# Nanobody mutations against a Trichuris TPR protein

The target was a TPR_REGION domain-containing protein from the whipworm Trichuris, possibly represented here by a single domain. The site was a largely helical surface combining positively charged and hydrophobic side chains, with an adjoining loop.

Target sequence: MTSFTWKKRVEKQFREHAKRWLTESADDDVDEASPARATKVICLEDAVAKAARLENEAVFYVQNERYADGIKRLQEAIELRDTDARLHDMLSQIYLTRGEDFLAVQSAQRAVECSPLWSDAYQTLGRALINFGEVKLAVRSFSRAIVLNPANWEVRSEDLPWATRVLSRQPTSSREAEENGQQKSNASVVRRRDFLI

Starting nanobody (VHH, 123 residues): QVQLVESGGGLVQAGGSLRLSCAASGRTSSIFLMGWFRQAPGKERESVAAIEWDDDTPHYADSVKGRFTISRDNSKNTVYLQMNSLKPEDTAVYYCAALDDDEDSEYGVKAYWGQGTQVTVSS

Here is the predicted structure of the unmutated complex.
Amino acid sequence: MTSFTWKKRVEKQFREHAKRWLTESADDDVDEASPARATKVICLEDAVAKAARLENEAVFYVQNERYADGIKRLQEAIELRDTDARLHDMLSQIYLTRGEDFLAVQSAQRAVECSPLWSDAYQTLGRALINFGEVKLAVRSFSRAIVLNPANWEVRSEDLPWATRVLSRQPTSSREAEENGQQKSNASVVRRRDFLI
Amino acid sequence: QVQLVESGGGLVQAGGSLRLSCAASGRTSSIFLMGWFRQAPGKERESVAAIEWDDDTPHYADSVKGRFTISRDNSKNTVYLQMNSLKPEDTAVYYCAALDDDEDSEYGVKAYWGQGTQVTVSS
Repeated sequence: MTSFTWKKRVEKQFREHAKRWLTESADDDVDEASPARATKVICLEDAVAKAARLENEAVFYVQNERYADGIKRLQEAIELRDTDARLHDMLSQIYLTRGEDFLAVQSAQRAVECSPLWSDAYQTLGRALINFGEVKLAVRSFSRAIVLNPANWEVRSEDLPWATRVLSRQPTSSREAEENGQQKSNASVVRRRDFLI
Repeated sequence: QVQLVESGGGLVQAGGSLRLSCAASGRTSSIFLMGWFRQAPGKERESVAAIEWDDDTPHYADSVKGRFTISRDNSKNTVYLQMNSLKPEDTAVYYCAALDDDEDSEYGVKAYWGQGTQVTVSS
């Protein structure tokens, strides 16, 4: 099964939350030292505010490489705001980092369903798909990302070119691929999507 | 090859309506997405609306939901953008785009763009 490594980098969709995570969110019922003690029952009355707090907690955990805790917080936030594509995209990126390719695809698919015109979600989906072995679908997803945001240089200069090289080497019905008899390489994809340090 | 031709742009007062058309010609059997994009002076090109080719599912940017409608005529390979309740901030060059499965191309998928049509909404 193919996997890829996230390169160290500031992600645009997380940078506003990363700079604010040191600021304790005000919630009269939650003390500063234990944001993890909030419950879903309390959040029902402030669902939007609670989902935002859970998202901030997830960013904090991910930045400290506590991925399981980050996943849990994102899943709790999604229960409150299931249609927020950003949450699903964040979850997919964590699964990609952990090599959980099927879960990464599922989460990224949910993100594009929630925001079908959001370029970054298709980039994430393309990365999940290529690691999952669906190279043609990955090329389609990266192509959508470029059309939706031509300024997404990372997809144009790195993701799509790499995916098309992998695709051109796959045995479709080519006589050449059958004559070579070579097993497909276990190609690796270099990832740029790191959470903030 | 796919060729896209936009029409229907023009000058209109705020609150008015325009209908853009994008006719696709050439080898159109492998198109899987068509859409409308716009670029205002000094701004990045942004998506406005798109339509899935296999089931006609439409997608809209939040800024145009409820005012714009994308549709298509399958018999003519034409996509329309009906723009109602136009605002001065809708002023832009509008582009039609298509994504096509093209196994002959270097990437296996090809993006096609029209030349653009100017929409100007005066206050």

Numbering is sequential along each chain rather than following an antibody scheme. All structures, and all effects of mutations on binding, were computed rather than measured.

On the target, the site included helical residues Val139, Arg140, Ser143, Arg144, Val147, Leu148 and Thr164, and loop residues Pro116 and Leu117. Each step mutated the reference, meaning the best design so far, and was compared with it. Mutations always refer to the nanobody.

## 1. Leu99Met and Asp101Gly

These CDR3 mutations were predicted to be strongly deleterious. In the reference, Leu99 lay against target Ser143, Arg144 and Val147, while Asp101 formed salt bridges with target Lys136 and Arg140. The variant could not be placed reliably on the target. Glycine removed the charge pairing and methionine replaced a branched side chain with a flexible one, but their effects could not be separated.

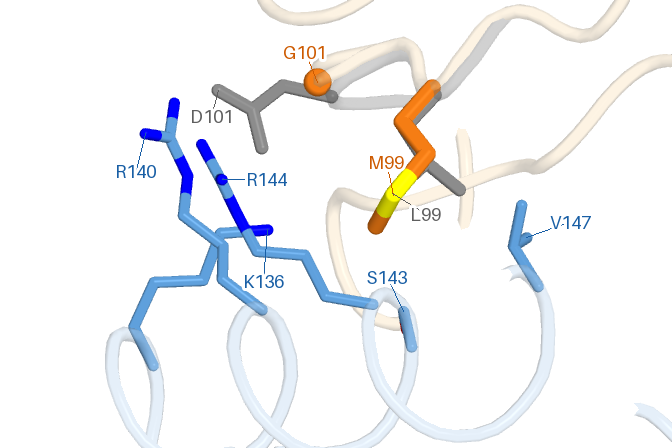
Leu99Met and Asp101Gly overlaid on the earlier pose near Lys136, Arg140, Ser143, Arg144 and Val147, with old side chains gray, new ones orange and target residues blue. The close-ups each come from a single predicted structure, whose polar contacts are dashed; the description keeps to bonds found in a majority of the models.

## 2. Phe32Tyr

Phe32Tyr, in CDR1, was also predicted to be strongly deleterious. Phe32 had rested against target Arg140, whereas tyrosine yielded no dependable binding arrangement. The added hydroxyl may have lacked room or a hydrogen-bonding partner, although the contacts did not establish this.

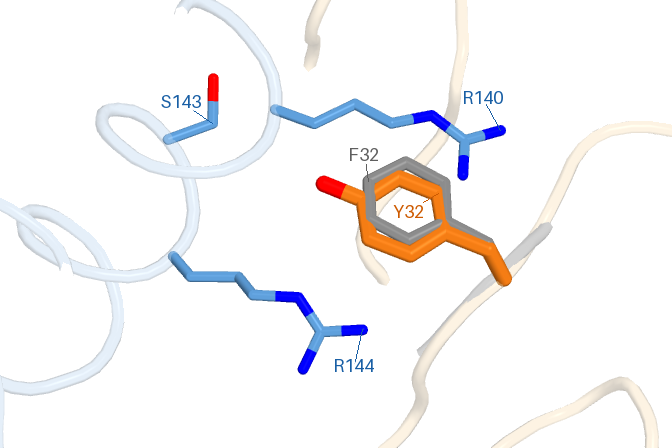
Phe32Tyr overlaid on the earlier pose beside target Arg140, Ser143 and Arg144.

## 3. Leu33Lys and Leu99Asn

For this pair, the prediction was strongly deleterious. Both CDR1 Leu33 and CDR3 Leu99 had contacted target Arg144, and the variant's placement was uncertain. Lysine probably brought an unfavorable positive charge near that arginine, while asparagine offered less nonpolar surface to target Val147.

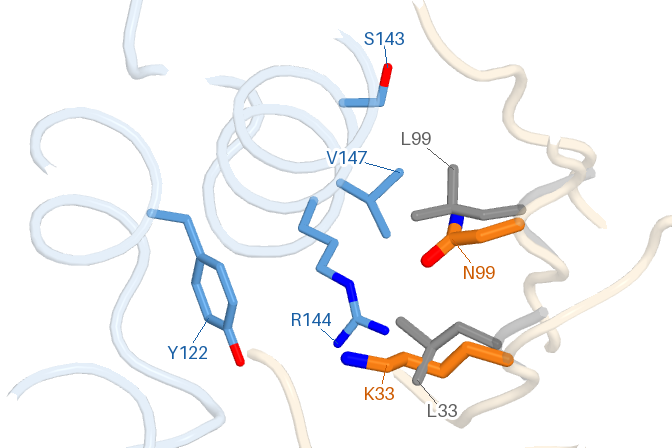
Leu33Lys and Leu99Asn overlaid on the earlier pose near target Tyr122, Ser143, Arg144 and Val147.

## 4. Ser30Gly and Tyr107Ser

Together, these mutations were predicted to be strongly beneficial, and the variant became the reference. CDR1 position 30 had no consistent target contact before or after, and CDR3 Ser107 touched target Thr164 as tyrosine had. The contacts therefore did not explain the gain. Greater backbone freedom at 30 or reduced bulk at 107 may have helped the loops settle.

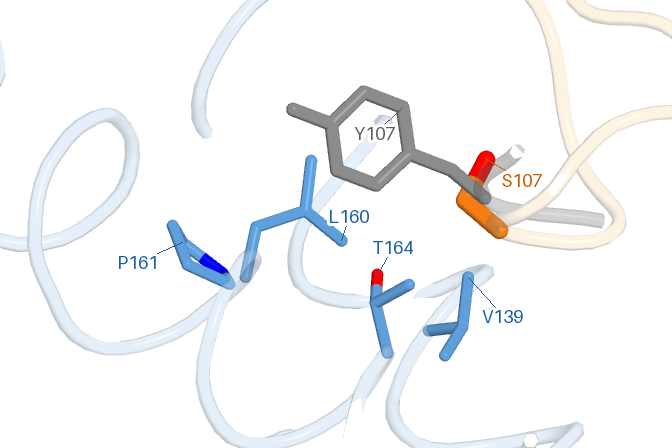
Tyr107Ser near target Val139, Leu160, Pro161 and Thr164.

## 5. Glu52Tyr

Glu52Tyr was predicted to be strongly deleterious. The CDR2 glutamate had formed a salt bridge with target Arg144; with tyrosine, no trustworthy complex emerged. A bulky, neutral ring presumably could not replace the carboxylate as the arginine's partner.

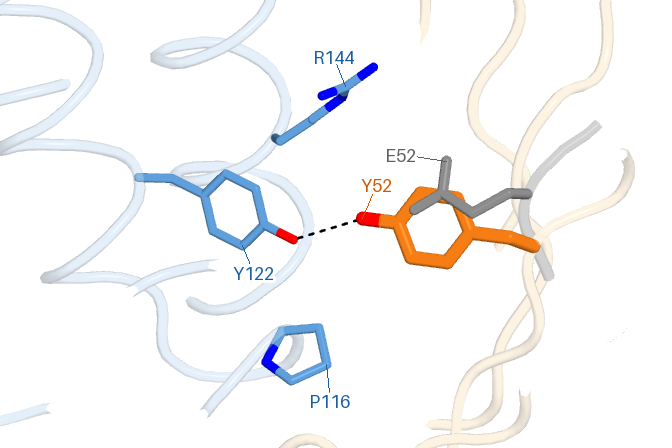
Glu52Tyr near target Pro116, Tyr122 and Arg144.

## 6. Glu52Asp and His59Phe

A strongly deleterious effect was predicted for these CDR2 mutations. Glu52 had paired with target Arg144 and His59 had lain against target Pro116 and Leu117, but the variant had no well-defined position. Aspartate kept the charge yet may have been too short. Alternatively, phenylalanine may have fitted the target loop poorly.

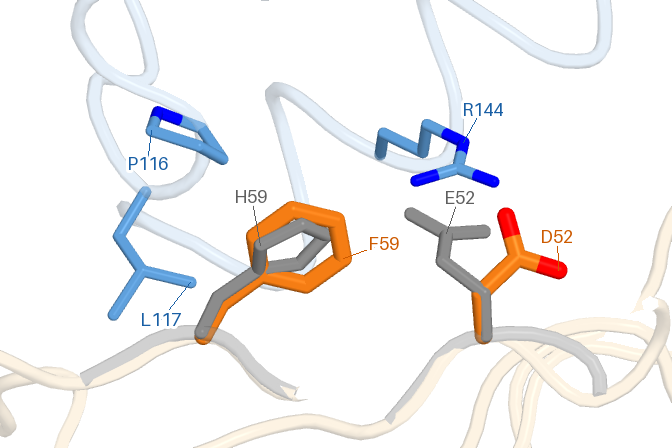
Glu52Asp and His59Phe overlaid on the earlier pose near target Pro116, Leu117 and Arg144.

## 7. Glu52Gln and Leu99Phe

This combination was predicted to be strongly deleterious. It altered both the salt bridge to target Arg144 and the neighboring contact with Ser143 and Val147, leaving the complex unresolved. Glutamine preserved glutamate's length without its charge, and phenylalanine may have crowded the helix; either could have been responsible.

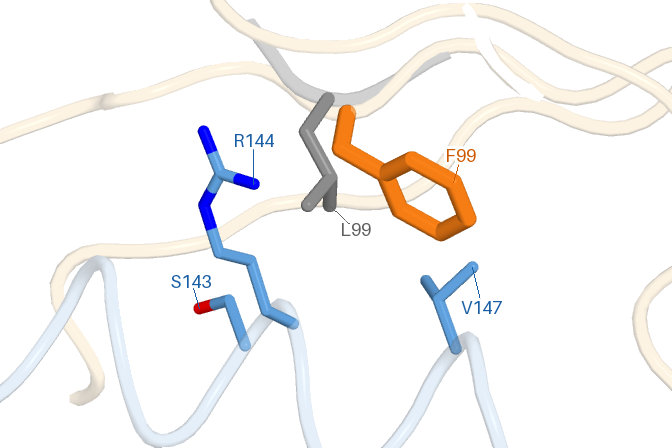
Leu99Phe overlaid on the earlier pose against target Ser143, Arg144 and Val147.

## 8. Leu33Asn and Leu99Tyr

Replacing these leucines was predicted to be strongly deleterious. Both had lain alongside target Arg144, and no credible arrangement survived their replacement. Asparagine probably covered less of the arginine's aliphatic stem, while tyrosine may have been too large for the space by target Val147.

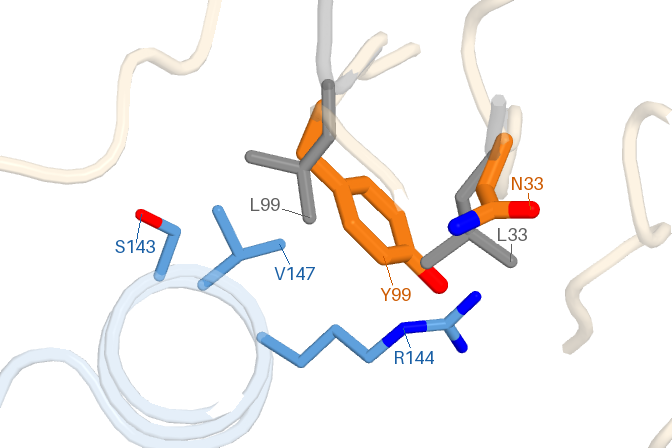
Leu33Asn and Leu99Tyr overlaid on the earlier pose near target Ser143, Arg144 and Val147.

## 9. Ala50Trp and Leu99Gln

The predicted effect of Ala50Trp with Leu99Gln was strongly deleterious. CDR2 Ala50 had only grazed target Leu117, and the variant could not be positioned with confidence. Tryptophan may have overfilled that gap, while glutamine put a polar amide where leucine had met target Val147.

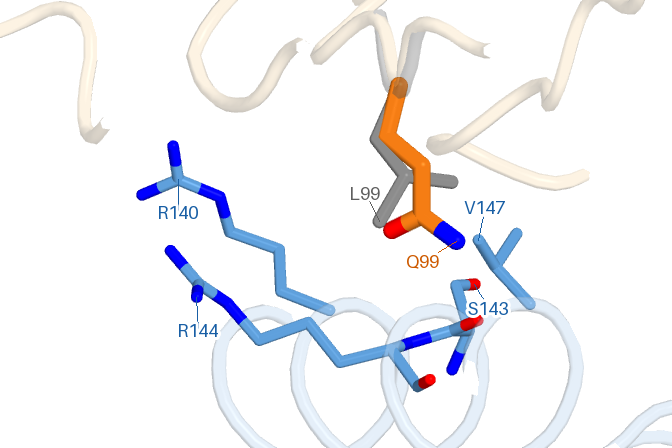
Leu99Gln overlaid on the earlier pose near target Arg140, Ser143, Arg144 and Val147.

## 10. Asp100Ala

Asp100Ala was predicted to be beneficial and was carried forward. Neither residue at this CDR3 position made a persistent target contact, so the effect was presumably indirect. Removing a charge from an acidic stretch may have eased repulsion within the loop.

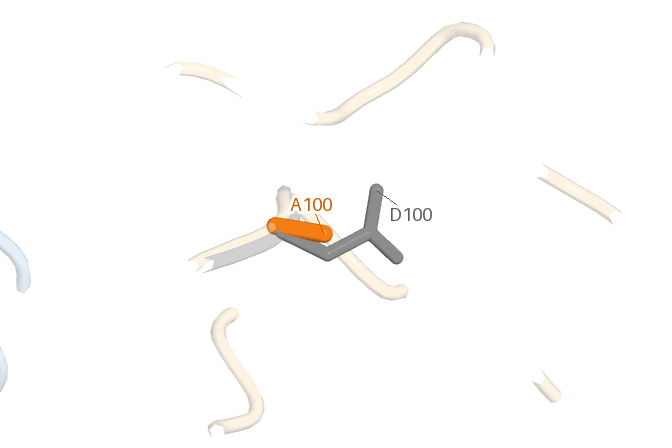
Asp100Ala, with the old binder overlaid on the new pose and no target residue close enough to draw.

## 11. Glu52Met

Methionine in place of Glu52 was predicted to be strongly deleterious. The salt bridge with target Arg144 disappeared, Met52 touched target Pro116 instead, and the nanobody shifted. Nanobody Phe32, Leu33 and Phe37 lost their respective contacts with Arg140, Arg144 and Val147. New contacts from nanobody Glu44, Ala50 and Asp101 to target Ala151, Leu117 and Arg140, respectively, did not compensate. This suggested that the salt bridge helped fix the nanobody's orientation.

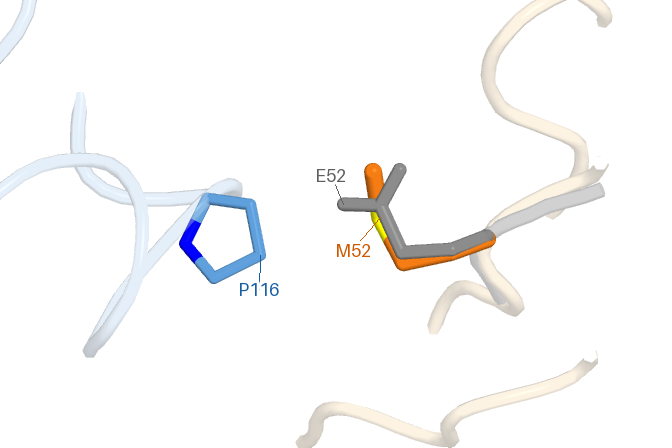
Glu52Met beside target Pro116, with the old binder overlaid on the new pose.

## 12. Ser107Ala and Ala111Phe

These CDR3 mutations were predicted to be strongly deleterious. Ser107 had touched target Thr164, Ala111 had made marginal contact with target Val147, and the variant's placement was unreliable. Crowding by the phenyl ring was a plausible cause, as was loss of the serine hydroxyl.

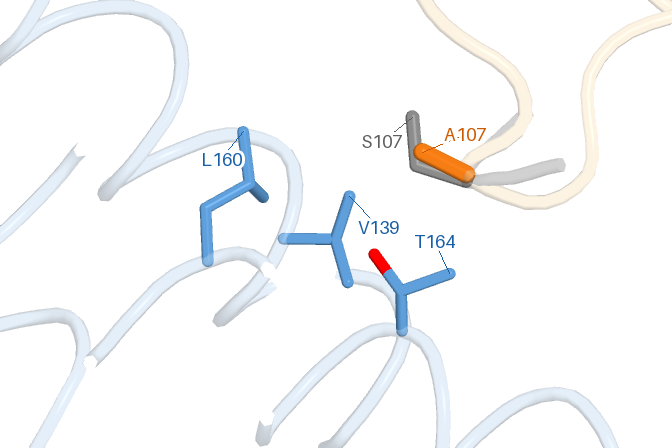
Ser107Ala near target Val139, Leu160 and Thr164.

## 13. Leu33Trp and Glu103Pro

The prediction for this pair was beneficial, and both mutations entered the reference. Whereas Leu33 had contacted target Arg144, Trp33 also reached Val147 and Leu148. An indole ring can lie against an arginine while covering nearby hydrophobic residues, which offered a likely explanation. CDR3 position 103 had no lasting target contact in either form, but proline may have contributed by stiffening the loop.

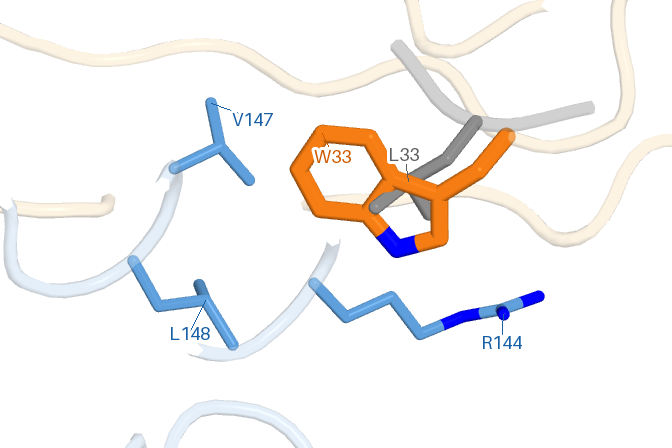
Leu33Trp against target Arg144, Val147 and Leu148.

## 14. Glu106Ile

Glu106Ile was predicted to be neutral and was not retained. Glutamate and isoleucine at this CDR3 position both touched target Thr164, suggesting that this contact did not depend on charge.

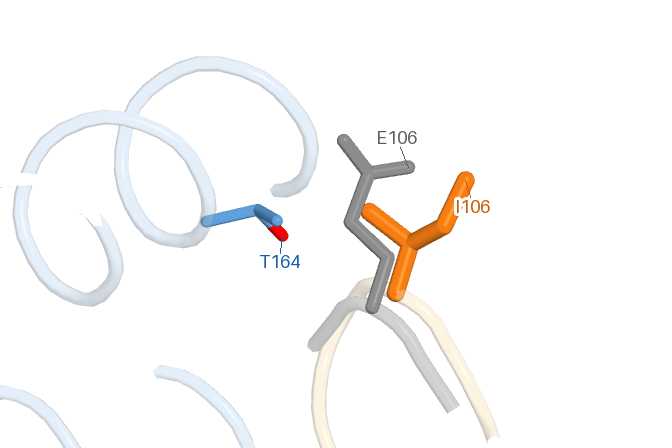
Glu106Ile beside target Thr164.

## 15. Trp33Pro

Trp33Pro was predicted to be strongly deleterious. Tryptophan had spanned target Arg144, Val147 and Leu148, whereas proline gave no convincing complex. Its small ring probably left that surface uncovered and may also have distorted the CDR1 backbone.

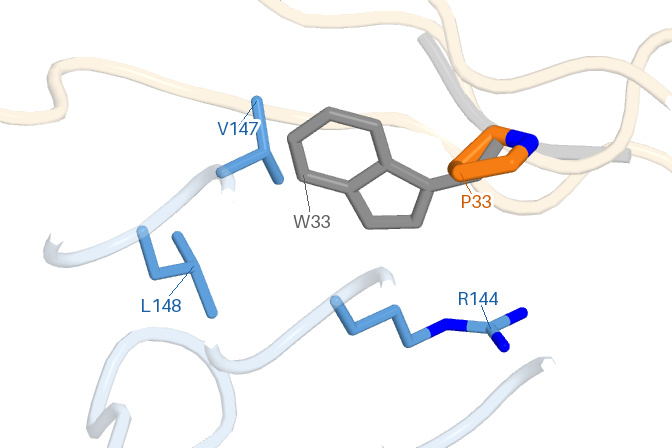
Trp33Pro overlaid on the earlier pose near target Arg144, Val147 and Leu148.

## 16. Phe32Ile and Ser107Tyr

A deleterious effect was predicted for this pair, and the reference stood. Ile32 kept the contact with target Arg140 but lost the one that Phe32 had made with Arg144. The restored Tyr107 reached target Leu160 and Pro161 as well as Thr164. Elsewhere, nanobody Val109 gained contact with Ser143, while Leu99 lost Val147. Wider contact at the edge apparently did not offset losses at the center, although neither mutation was tested alone.

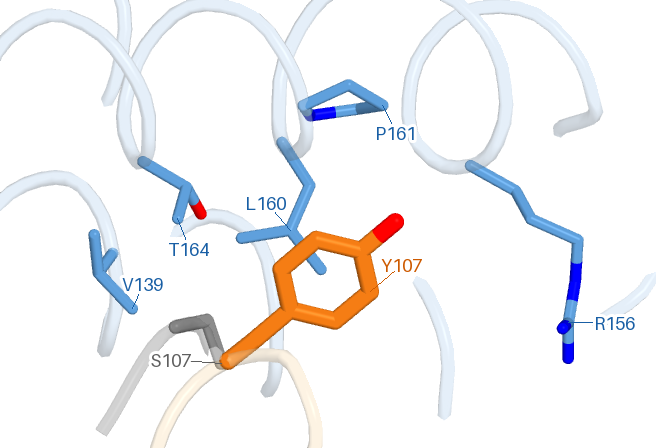
Ser107Tyr near target Val139, Arg156, Leu160, Pro161 and Thr164.

## Final design

The best design came from step 13 and carried Ser30Gly, Leu33Trp, Asp100Ala, Glu103Pro and Tyr107Ser. It was predicted to be a large improvement over the start, with a confidently modelled interface.

Final sequence: QVQLVESGGGLVQAGGSLRLSCAASGRTSGIFWMGWFRQAPGKERESVAAIEWDDDTPHYADSVKGRFTISRDNSKNTVYLQMNSLKPEDTAVYYCAALADDPDSESGVKAYWGQGTQVTVSS

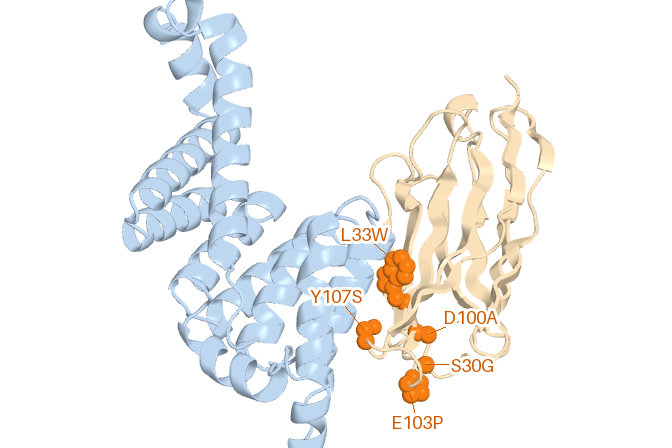
The final complex, with the target pale blue, the nanobody pale orange and side chains differing from the start shown as orange spheres.

## What the predictions favored

The modelled interface centered on target Arg140, Arg144, Val147 and Leu148. The predictions favored giving the arginines both acidic partners and nonpolar cover: nanobody Glu52 paired with Arg144, Asp101 paired with Arg140, and Phe32 lay against both. They also favored a large hydrophobic residue at 33, where tryptophan appeared in the best design, and leucine at 99, although that position was only ever changed alongside another. Framework Phe37 and Trp113 completed the cover of Val147.

At the margins, nanobody His59 and Ser47 met the target loop, Val109 met Val139, and Ser107 met Thr164. Position 106 accepted either glutamate or isoleucine, and non-contacting position 100 favored alanine over aspartate.

The clearest changes to avoid were uncharged replacements of Glu52, tyrosine at 32 and proline at 33. Paired mutations also argued, less directly, against polar residues at 33, any tested replacement of Leu99, glycine at 101 and bulky rings at 50 or 111.